The target was the small subunit of an NAD(P)H-binding nitrite reductase from Actinomycetes.

Target sequence: MTTSTPPIPTTPTQAGPDIEPAWTAVCRYEELAPERGVAALVGGTQVALFRAYDGRLYAIGNQDPFTGAWVLSRGIVGTRGPRPTVASPLHKQVFDLGTGECLDEEGVAVPVYEIRERAGTVEVKVA

Starting nanobody, numbered sequentially along the chain: QVQLVESGGGLVQAGGSLTLSCVASGRTSSIKTMGWFRQAPGKEREFVAAILLAGGTTNYADSVKGRFTISRDDAKNTVYLQMNSLKPEETAVYYCAAYEGWFIKLRADRADYWGQGTQVTVSS

Folding the sequences together gives this model.
């Protein structure tokens, strides 16, 4: 085999951003402690993962939009009414884990990522 | 330091479709949110759609919900607006806006950058 100029990779239909992004395995479900966040790097994106007491999983961007610090995984998990929340560890801004909306400043929201459990493995889709 | 260039506008019959593109260039790493506004003659600029440049969160004006779809291609620094089932009252100049903050309810007076606009004309 002689060397050849590699072709520019073409995006497969299933891997394209407008078709179906890939799920990335991140950790075992049992490794997530209830009411504690974990930071994970998923395809270059820093994601905060949370397991609520009812077993539901949440994934949001880890960057606090008010300070720029990458800290939301270290926030205090709680609820505000029926809403699962995390409060930034630096001060007091509270975010809805399901929607990413800041409950203390209208119109501010952090990214929300899809997350699931499959056969004991936690998977996240960032793209 | 960020430039936004819209394209894809034009003349279309009522009920037809158009896809608008907005390409961002320059120091784009600071941009967190992009969206579309439109301005009909004699009217104020109004919100159409927003997308966070991370995750999957979008927001739409009620008048376009279900007919318009905002999307992005991060590799091209491009945001798209797919407009289906167009109505004559949607004739306007469409403007791309960019924000250095994570906002999903966009205000025109808080946009950090604007494109020059692209004309969309929907004939009956």
């Amino acid at each position: 085999m002689t060397t050849s100029t590699p072709p520019i990779p073409t995006t497969p239909t299933q891997a394209g951003p407008d078709i179906e992004p890939a799920w990335t395995a991140v950790c075992r479900y049992e490794e997530l402690a209830p009411e504690r966040g974990v930071a994970a790097l998923v395809g270059g994106t820093q994601v905060a993962l949370f397991r609520a007491y009812d077993g539901r999983l949440y994934a949001i961007g880890n960057q606090d939009p008010f300070t720029g610090a990458w800290v939301l995984s270290r926030g205090i998990v709680g609820t505000r009414g029926p809403r699962p929340t995390v409060a930034s560890p630096l001060h007091k801004q509270v975010f809805d884990l399901g929607t990413g909306e800041c409950l203390d400043e209208e119109g501010v929201a952090v990214p929300v990522y899809e997350i699931r459990e499959r056969a004991g493995t936690v998977e996240v889709k960032v793209a | 330091q960020v430039q936004l260039v819209e394209s894809g506008g034009g003349l279309v019959q009522a009920g037809g479709s158009l896809t608008l593109s907005c390409v961002a260039s320059g120091r784009t790493s600071s941009i967190k949110t992009m969206g579309w506004f439109r301005q009909a003659p004699g009217k104020e600029r109004e919100f159409v759609a927003a997308i966070l440049l991370a995750g999957g969160t979008t927001n739409y004006a009620d008048s376009v919900k279900g007919r318009f779809t905002i999307s992005r291609d991060d590799a091209k620094n491009t945001v798209y607006l797919q407009m289906n089932s167009l109505k004559p009252e949607e004739t306007a100049v469409y403007y791309c806006a960019a924000y250095e903050g994570w906002f999903i309810k966009l205000r025109a007076d808080r946009a950090d950058y604007w494109g020059q606009g692209t004309q969309v004309t929907v004939s009956s």

All structures and binding outcomes described here were computed, and none rests on an experimental measurement.

## Design 1: L52K and I104V

The binder mutations L52K and I104V were assessed together, and the predicted verdict was a large loss. Leu52 in CDR2 and Ile104 in CDR3 had both rested against target Ala109, with Ile104 also forming a backbone hydrogen bond to target Gly107. The variant had no reliable pose. Lysine may have suited this nonpolar contact poorly, although its effect was not isolated.

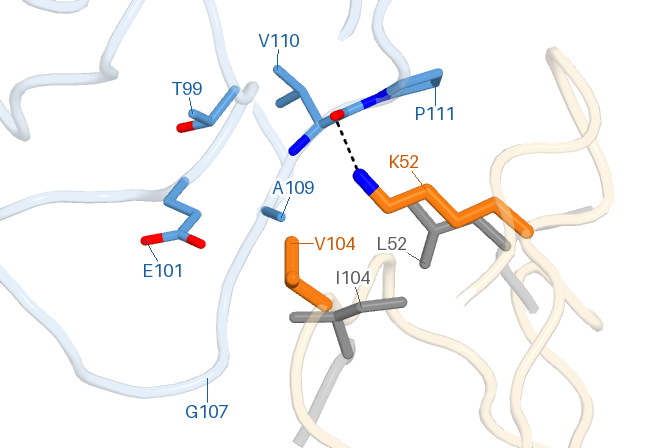
L52K and I104V near target Gly107, Ala109 and Pro111, with old side chains in gray, new ones in orange and target residues in blue. In every panel, a dashed line is a polar contact in that particular model; some don't hold up in repeat predictions, and the text doesn't count them.

## Design 2: W102V and I104Y

Under W102V and I104Y, predicted binding was far worse, and no dependable complex emerged. In CDR3, Trp102 had touched target Pro65 and Pro111 and hydrogen-bonded through its backbone to target Ala109. Valine probably could not span both prolines, while tyrosine may have crowded the site of Ile104.

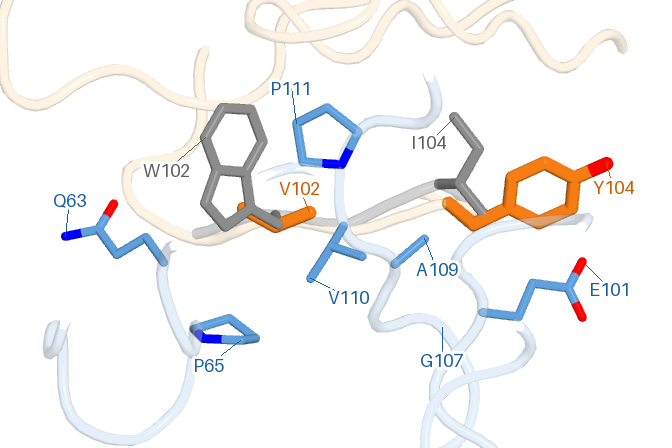
W102V and I104Y laid onto the earlier pose, near target Pro65, Gly107, Ala109 and Pro111.

## Design 3: L52F and T57F

The CDR2 mutations L52F and T57F pushed predicted binding sharply downward. Leu52 had lain against target Ala109, whereas Thr57 had only grazed target Val112. Two aromatic rings may have been difficult to accommodate, but the variant could not be placed with confidence.

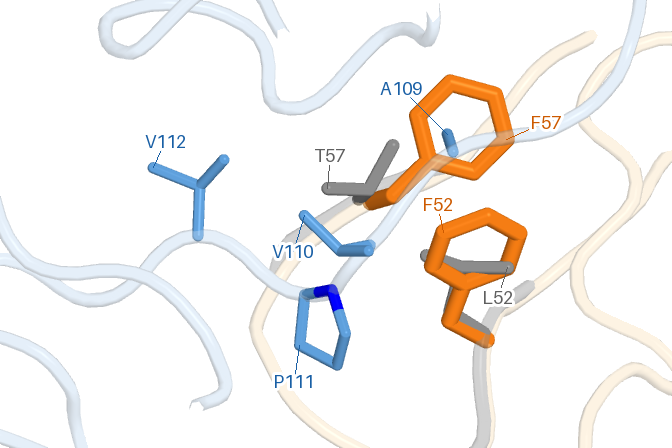
L52F and T57F laid onto the earlier pose, near target Ala109 and Val112.

## Design 4: F103L and I104G

F103L with I104G was a large loss for predicted binding and left the pose unresolved. Leucine replaced the CDR3 ring that had covered target Val108, and glycine removed the side chain facing target Ala109. Reduced packing and a more flexible loop were both plausible causes.

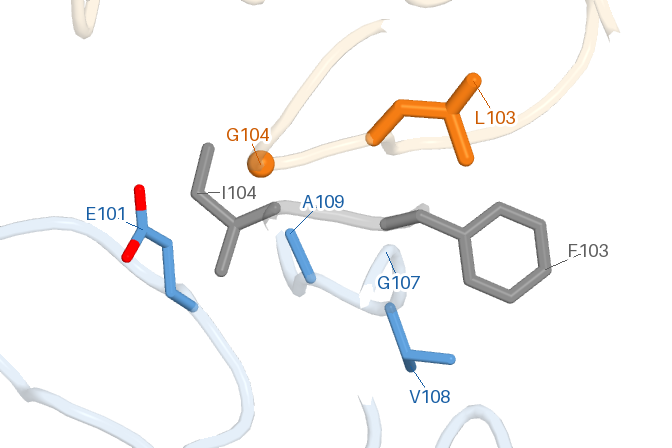
F103L and I104G near target Gly107, Val108 and Ala109.

## Design 5: G55W and F103H

For G55W and F103H, the computed verdict was a heavy loss, without a credible pose. Gly55 in CDR2 had skimmed target Pro111, Val112 and Tyr113, perhaps leaving little room for tryptophan. Histidine also offered target Val108 a more polar ring than Phe103 had.

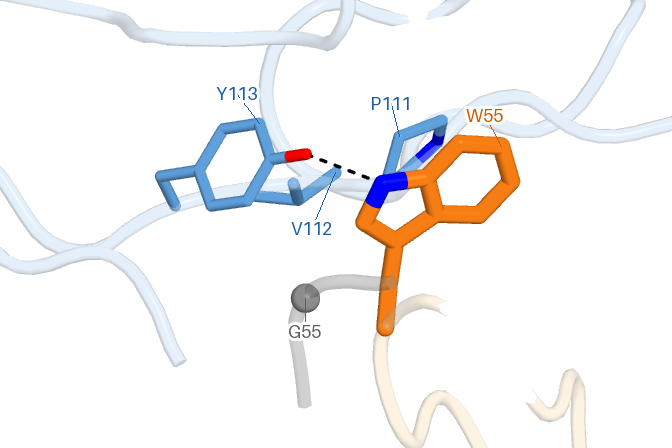
G55W near target Pro111, Val112 and Tyr113.

## Design 6: A54I and W102F

Under A54I and W102F, modelled binding was much weaker and the pose uncertain. Ala54 in CDR2 and Trp102 in CDR3 had shared target Pro111. Enlarging one side chain while shrinking the other may have spoiled their joint fit around the proline.

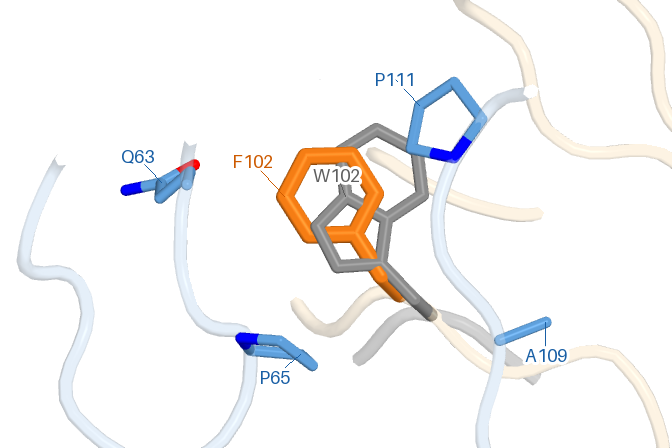
W102F near target Pro65, Ala109 and Pro111.

## Design 7: K32N and A54V

K32N and A54V drove predicted binding steeply down, again with no trustworthy pose. Lys32 in CDR1 had made only marginal contact with target Gln63, while Ala54 had sat directly against target Pro111. The branched valine was therefore the likelier cause, although this remained an inference.

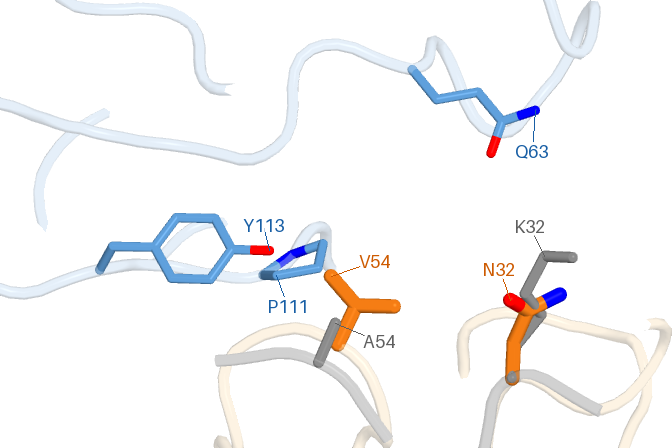
K32N and A54V laid onto the earlier pose, near target Gln63, Pro111 and Tyr113.

## Design 8: L52I and F103I

L52I with F103I was a major loss for computed binding, and no convincing complex formed. The original side chains had met target Ala109 and Val108, respectively. Both replacements were hydrophobic, which suggested that shape mattered as well: isoleucine branches nearer the backbone than leucine and lacks the flat face of phenylalanine.

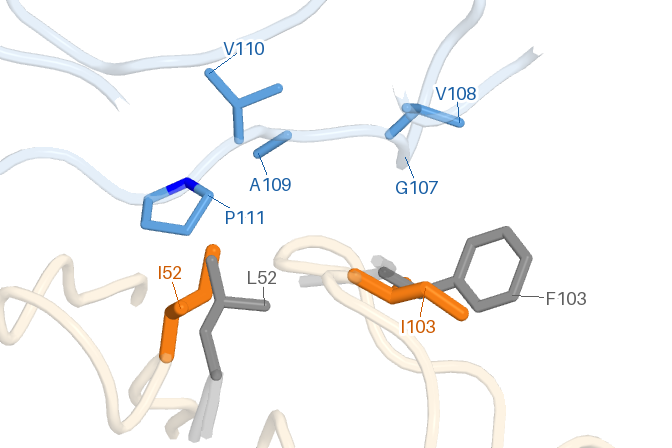
L52I and F103I near target Val108 and Ala109.

## Design 9: G56Y and F103W

G56Y and F103W were evaluated together, and the predicted verdict was a gain over the starting design. Gly56 in CDR2 had scarcely reached target Val112. Tyr56 formed a backbone hydrogen bond with it and packed against target Val112, Tyr113 and Glu114. Trp103 retained target Val108 and extended to Gly107, whose lack of a side chain can let a broad ring lie close. Either mutation could have contributed, and both were carried forward in the best design so far.

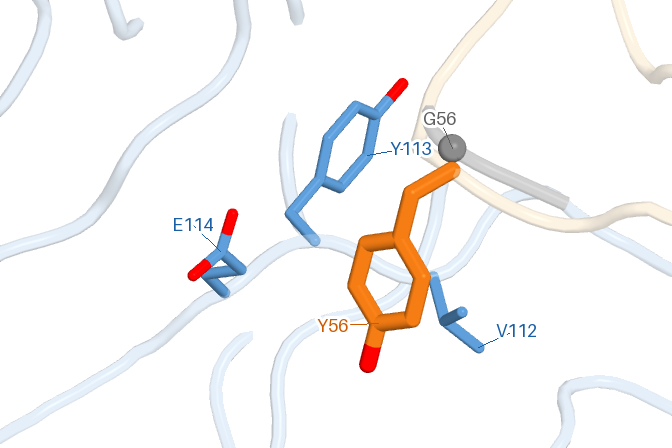
G56Y near target Val112, Tyr113 and Glu114.

## Design 10: W102Q and I104V

Under W102Q and I104V, predicted binding was far poorer than in design 9, with no secure pose. Valine shortened the side chain facing target Ala109, and glutamine replaced the ring between target Pro65 and Pro111. Proline packs well against aromatic faces, so a flexible amide was probably an inadequate substitute.

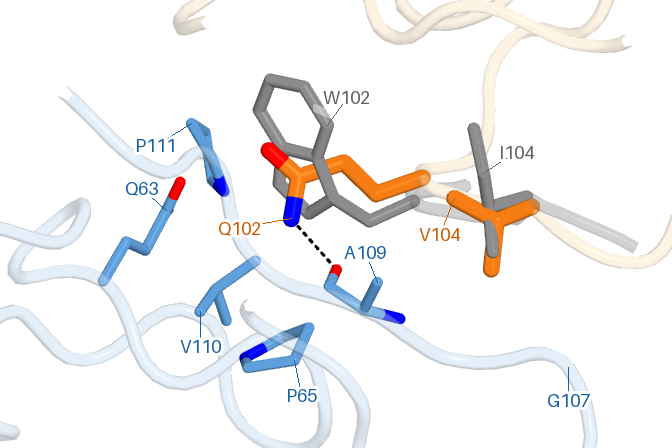
W102Q and I104V near target Pro65, Gly107, Ala109 and Pro111.

## Design 11: T57A and I104L

T57A and I104L moved predicted binding downward from design 9. Ala57 lost the faint contacts of threonine with target Thr99, Val110 and Val112, while Leu104 preserved those of isoleucine with target Gly107 and Ala109. The pose shifted, however. Binder Lys105 gained a backbone hydrogen bond to target Gly107, and binder Trp102 lost its bond to target Ala109, possibly an unfavorable exchange.

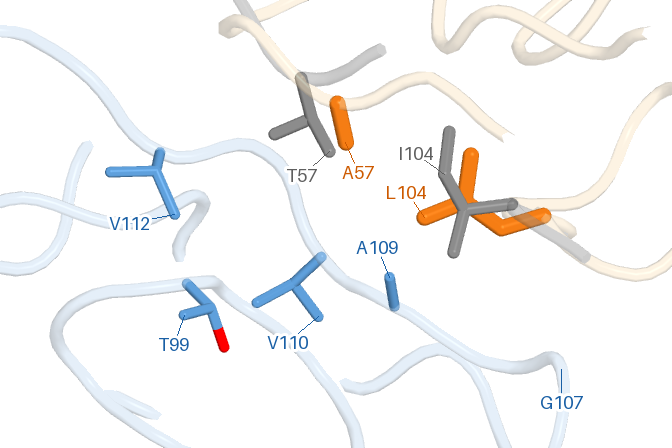
T57A and I104L near target Thr99, Gly107, Ala109 and Val112.

## Design 12: G101F and K105T

The CDR3 pair G101F and K105T was a gain for predicted binding over design 9. Gly101 had made no stable contact, whereas Phe101 packed against target Pro65, Phe66 and Val108 in a shifted pose. Lys105 had touched target Glu106 and Gly107, forming a salt bridge with the glutamate. Thr105 gave up Glu106 but stayed against Gly107 and formed a backbone hydrogen bond to it. The added nonpolar burial and hydrogen bond plausibly outweighed the lost charge pair, and this became the best design so far.

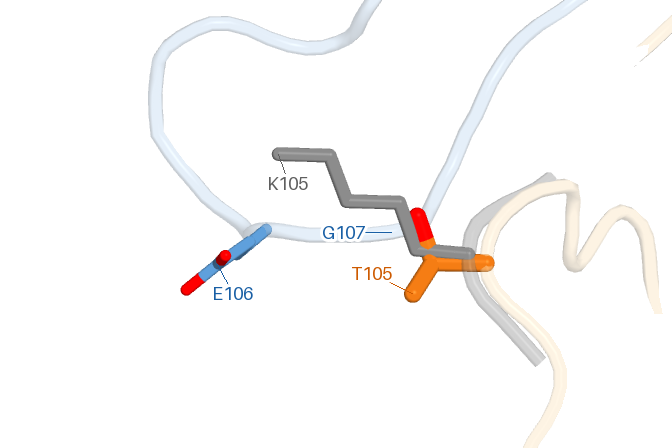
K105T near target Glu106 and Gly107.

## Design 13: A54I and Y56N

For A54I and Y56N, the predicted verdict was a large loss relative to design 12. Ile54 reached beyond target Pro111 to Tyr113. Asn56 kept the backbone hydrogen bond to target Val112 but lost the packing of tyrosine against target Val112, Tyr113 and Glu114, suggesting that the bond alone might be insufficient.

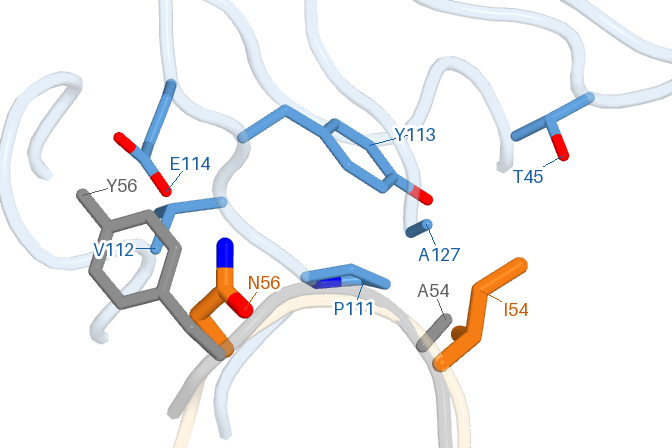
A54I and Y56N near target Pro111, Val112, Tyr113 and Glu114.

## Design 14: G55Q and T57S

Under G55Q and T57S, expected binding was far worse and no reliable pose remained. Gly55 had lightly touched target Pro111 to Tyr113 and Ala127, and Thr57 had brushed target Thr99, Val110 and Val112. Such slight contacts did not explain the result. The loop may have needed a backbone conformation most accessible to glycine.

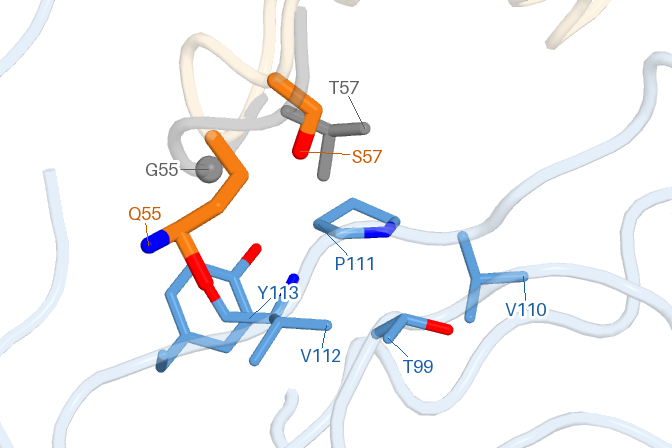
G55Q and T57S near target Thr99, Val110, Pro111, Val112 and Tyr113.

## Design 15: A54I and T105A

A54I and T105A sent predicted binding far below that of design 12. Ile54 again added target Tyr113 to its Pro111 contact, Ala105 retained both packing and hydrogen bonding with target Gly107, and binder Tyr56 gained a hydrogen bond to the backbone of target Ala127. These contacts did not account for the decline. Every design that enlarged Ala54 had fared badly, however, which pointed tentatively to a size limit.

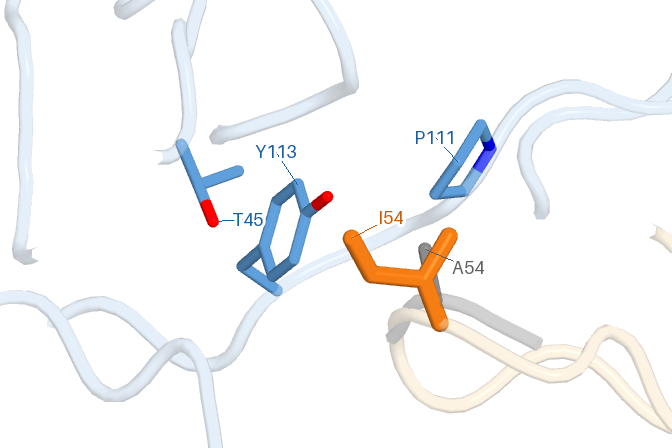
A54I near target Pro111 and Tyr113.

## Design 16: Y56V and I104V

Y56V with I104V was a gain for modelled binding over design 12. Val56 relinquished target Tyr113 but kept the backbone hydrogen bond to Val112 and the packing against Val112 and Glu114. Val104 retained its bond to target Gly107 and packed against that residue as well as Ala109. Binder Trp102 lost its packing against target Pro65, as did binder Thr105 against target Gly107.

Valine favors an extended backbone and may have supported the hydrogen bonds at both sites. The result also suggested that the losses in designs 1 and 10 owed more to the mutations accompanying I104V. This became the best design so far.

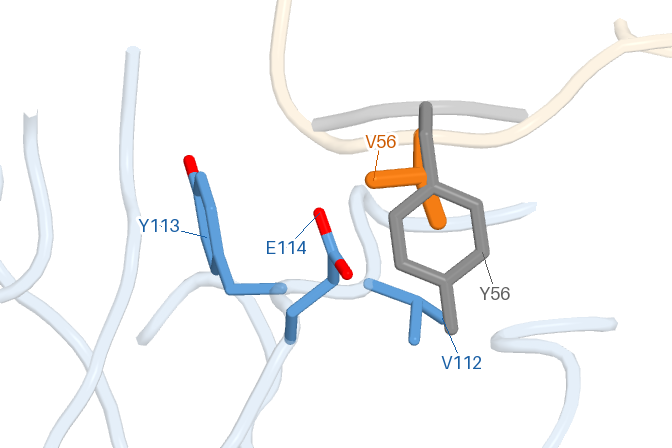
Y56V near target Val112, Tyr113 and Glu114.

## Design 17: L52F and T57H

For L52F and T57H, the computed verdict was a large loss against design 16. Phe52 extended from target Ala109 to Val110 and Pro111, while His57 lost the light contacts of threonine with target Thr99, Val110 and Val112. The pose moved, costing binder Trp103 its packing against target Gly107 and binder Thr105 its hydrogen bond to that residue. The added bulk in CDR2 may have displaced CDR3.

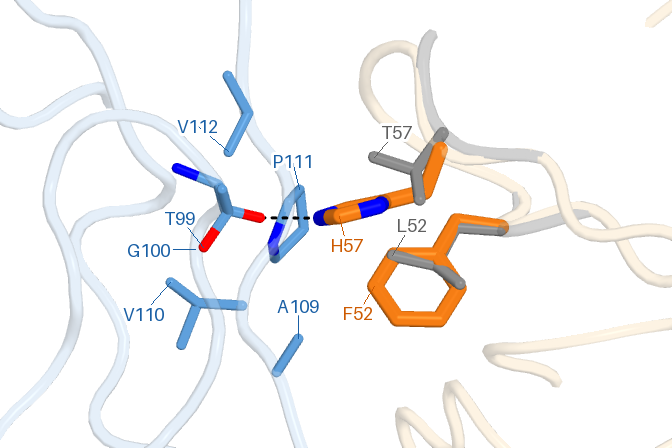
L52F and T57H near target Ala109, Val110, Pro111 and Val112, with the previous binder laid onto the new pose.

## What the predictions favored

Design 16 was the best overall, with a confidently modelled interface and far better predicted binding than the starting design. It differed from the start by G56V, G101F, F103W, I104V and K105T.

Final sequence: QVQLVESGGGLVQAGGSLTLSCVASGRTSSIKTMGWFRQAPGKEREFVAAILLAGVTTNYADSVKGRFTISRDDAKNTVYLQMNSLKPEETAVYYCAAYEFWWVTLRADRADYWGQGTQVTVSS

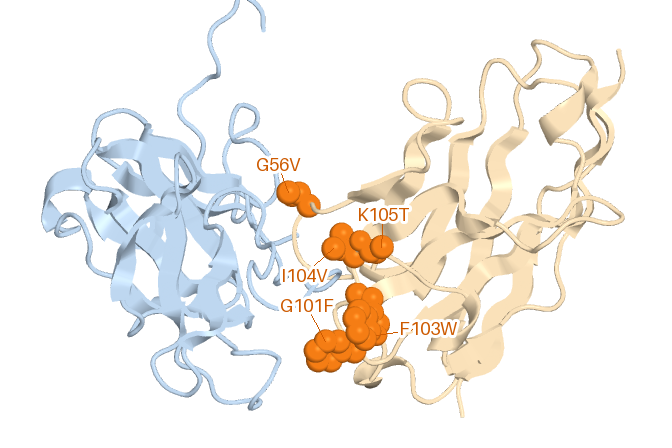
The final complex, with the target in pale blue, the binder in pale orange and side chains that differ from the start as orange spheres.

The predictions favored a binder that followed the target's largely nonpolar loop from Gly107 to Tyr113 and reached strand residue Glu114. Backbone hydrogen bonds joined binder Val56 to target Val112, binder Trp102 to target Ala109, and binder Val104 and Thr105 to target Gly107. Aromatic side chains were preferred at binder positions 101 to 103, where they covered target Pro65, Phe66, Val108 and Pro111. Compact hydrophobic residues suited the flanking sites, with binder Leu52 and Val104 against target Ala109, Ala54 against Pro111, and Val56 against Val112 and Glu114. The salt bridge to target Glu106 appeared dispensable.

Because mutations were always paired, individual exclusions remained tentative. The predictions nevertheless argued against enlarging binder Ala54 or Gly55, replacing Leu52, Thr57 or Trp102, and placing asparagine at position 56 or smaller or more polar side chains at position 103.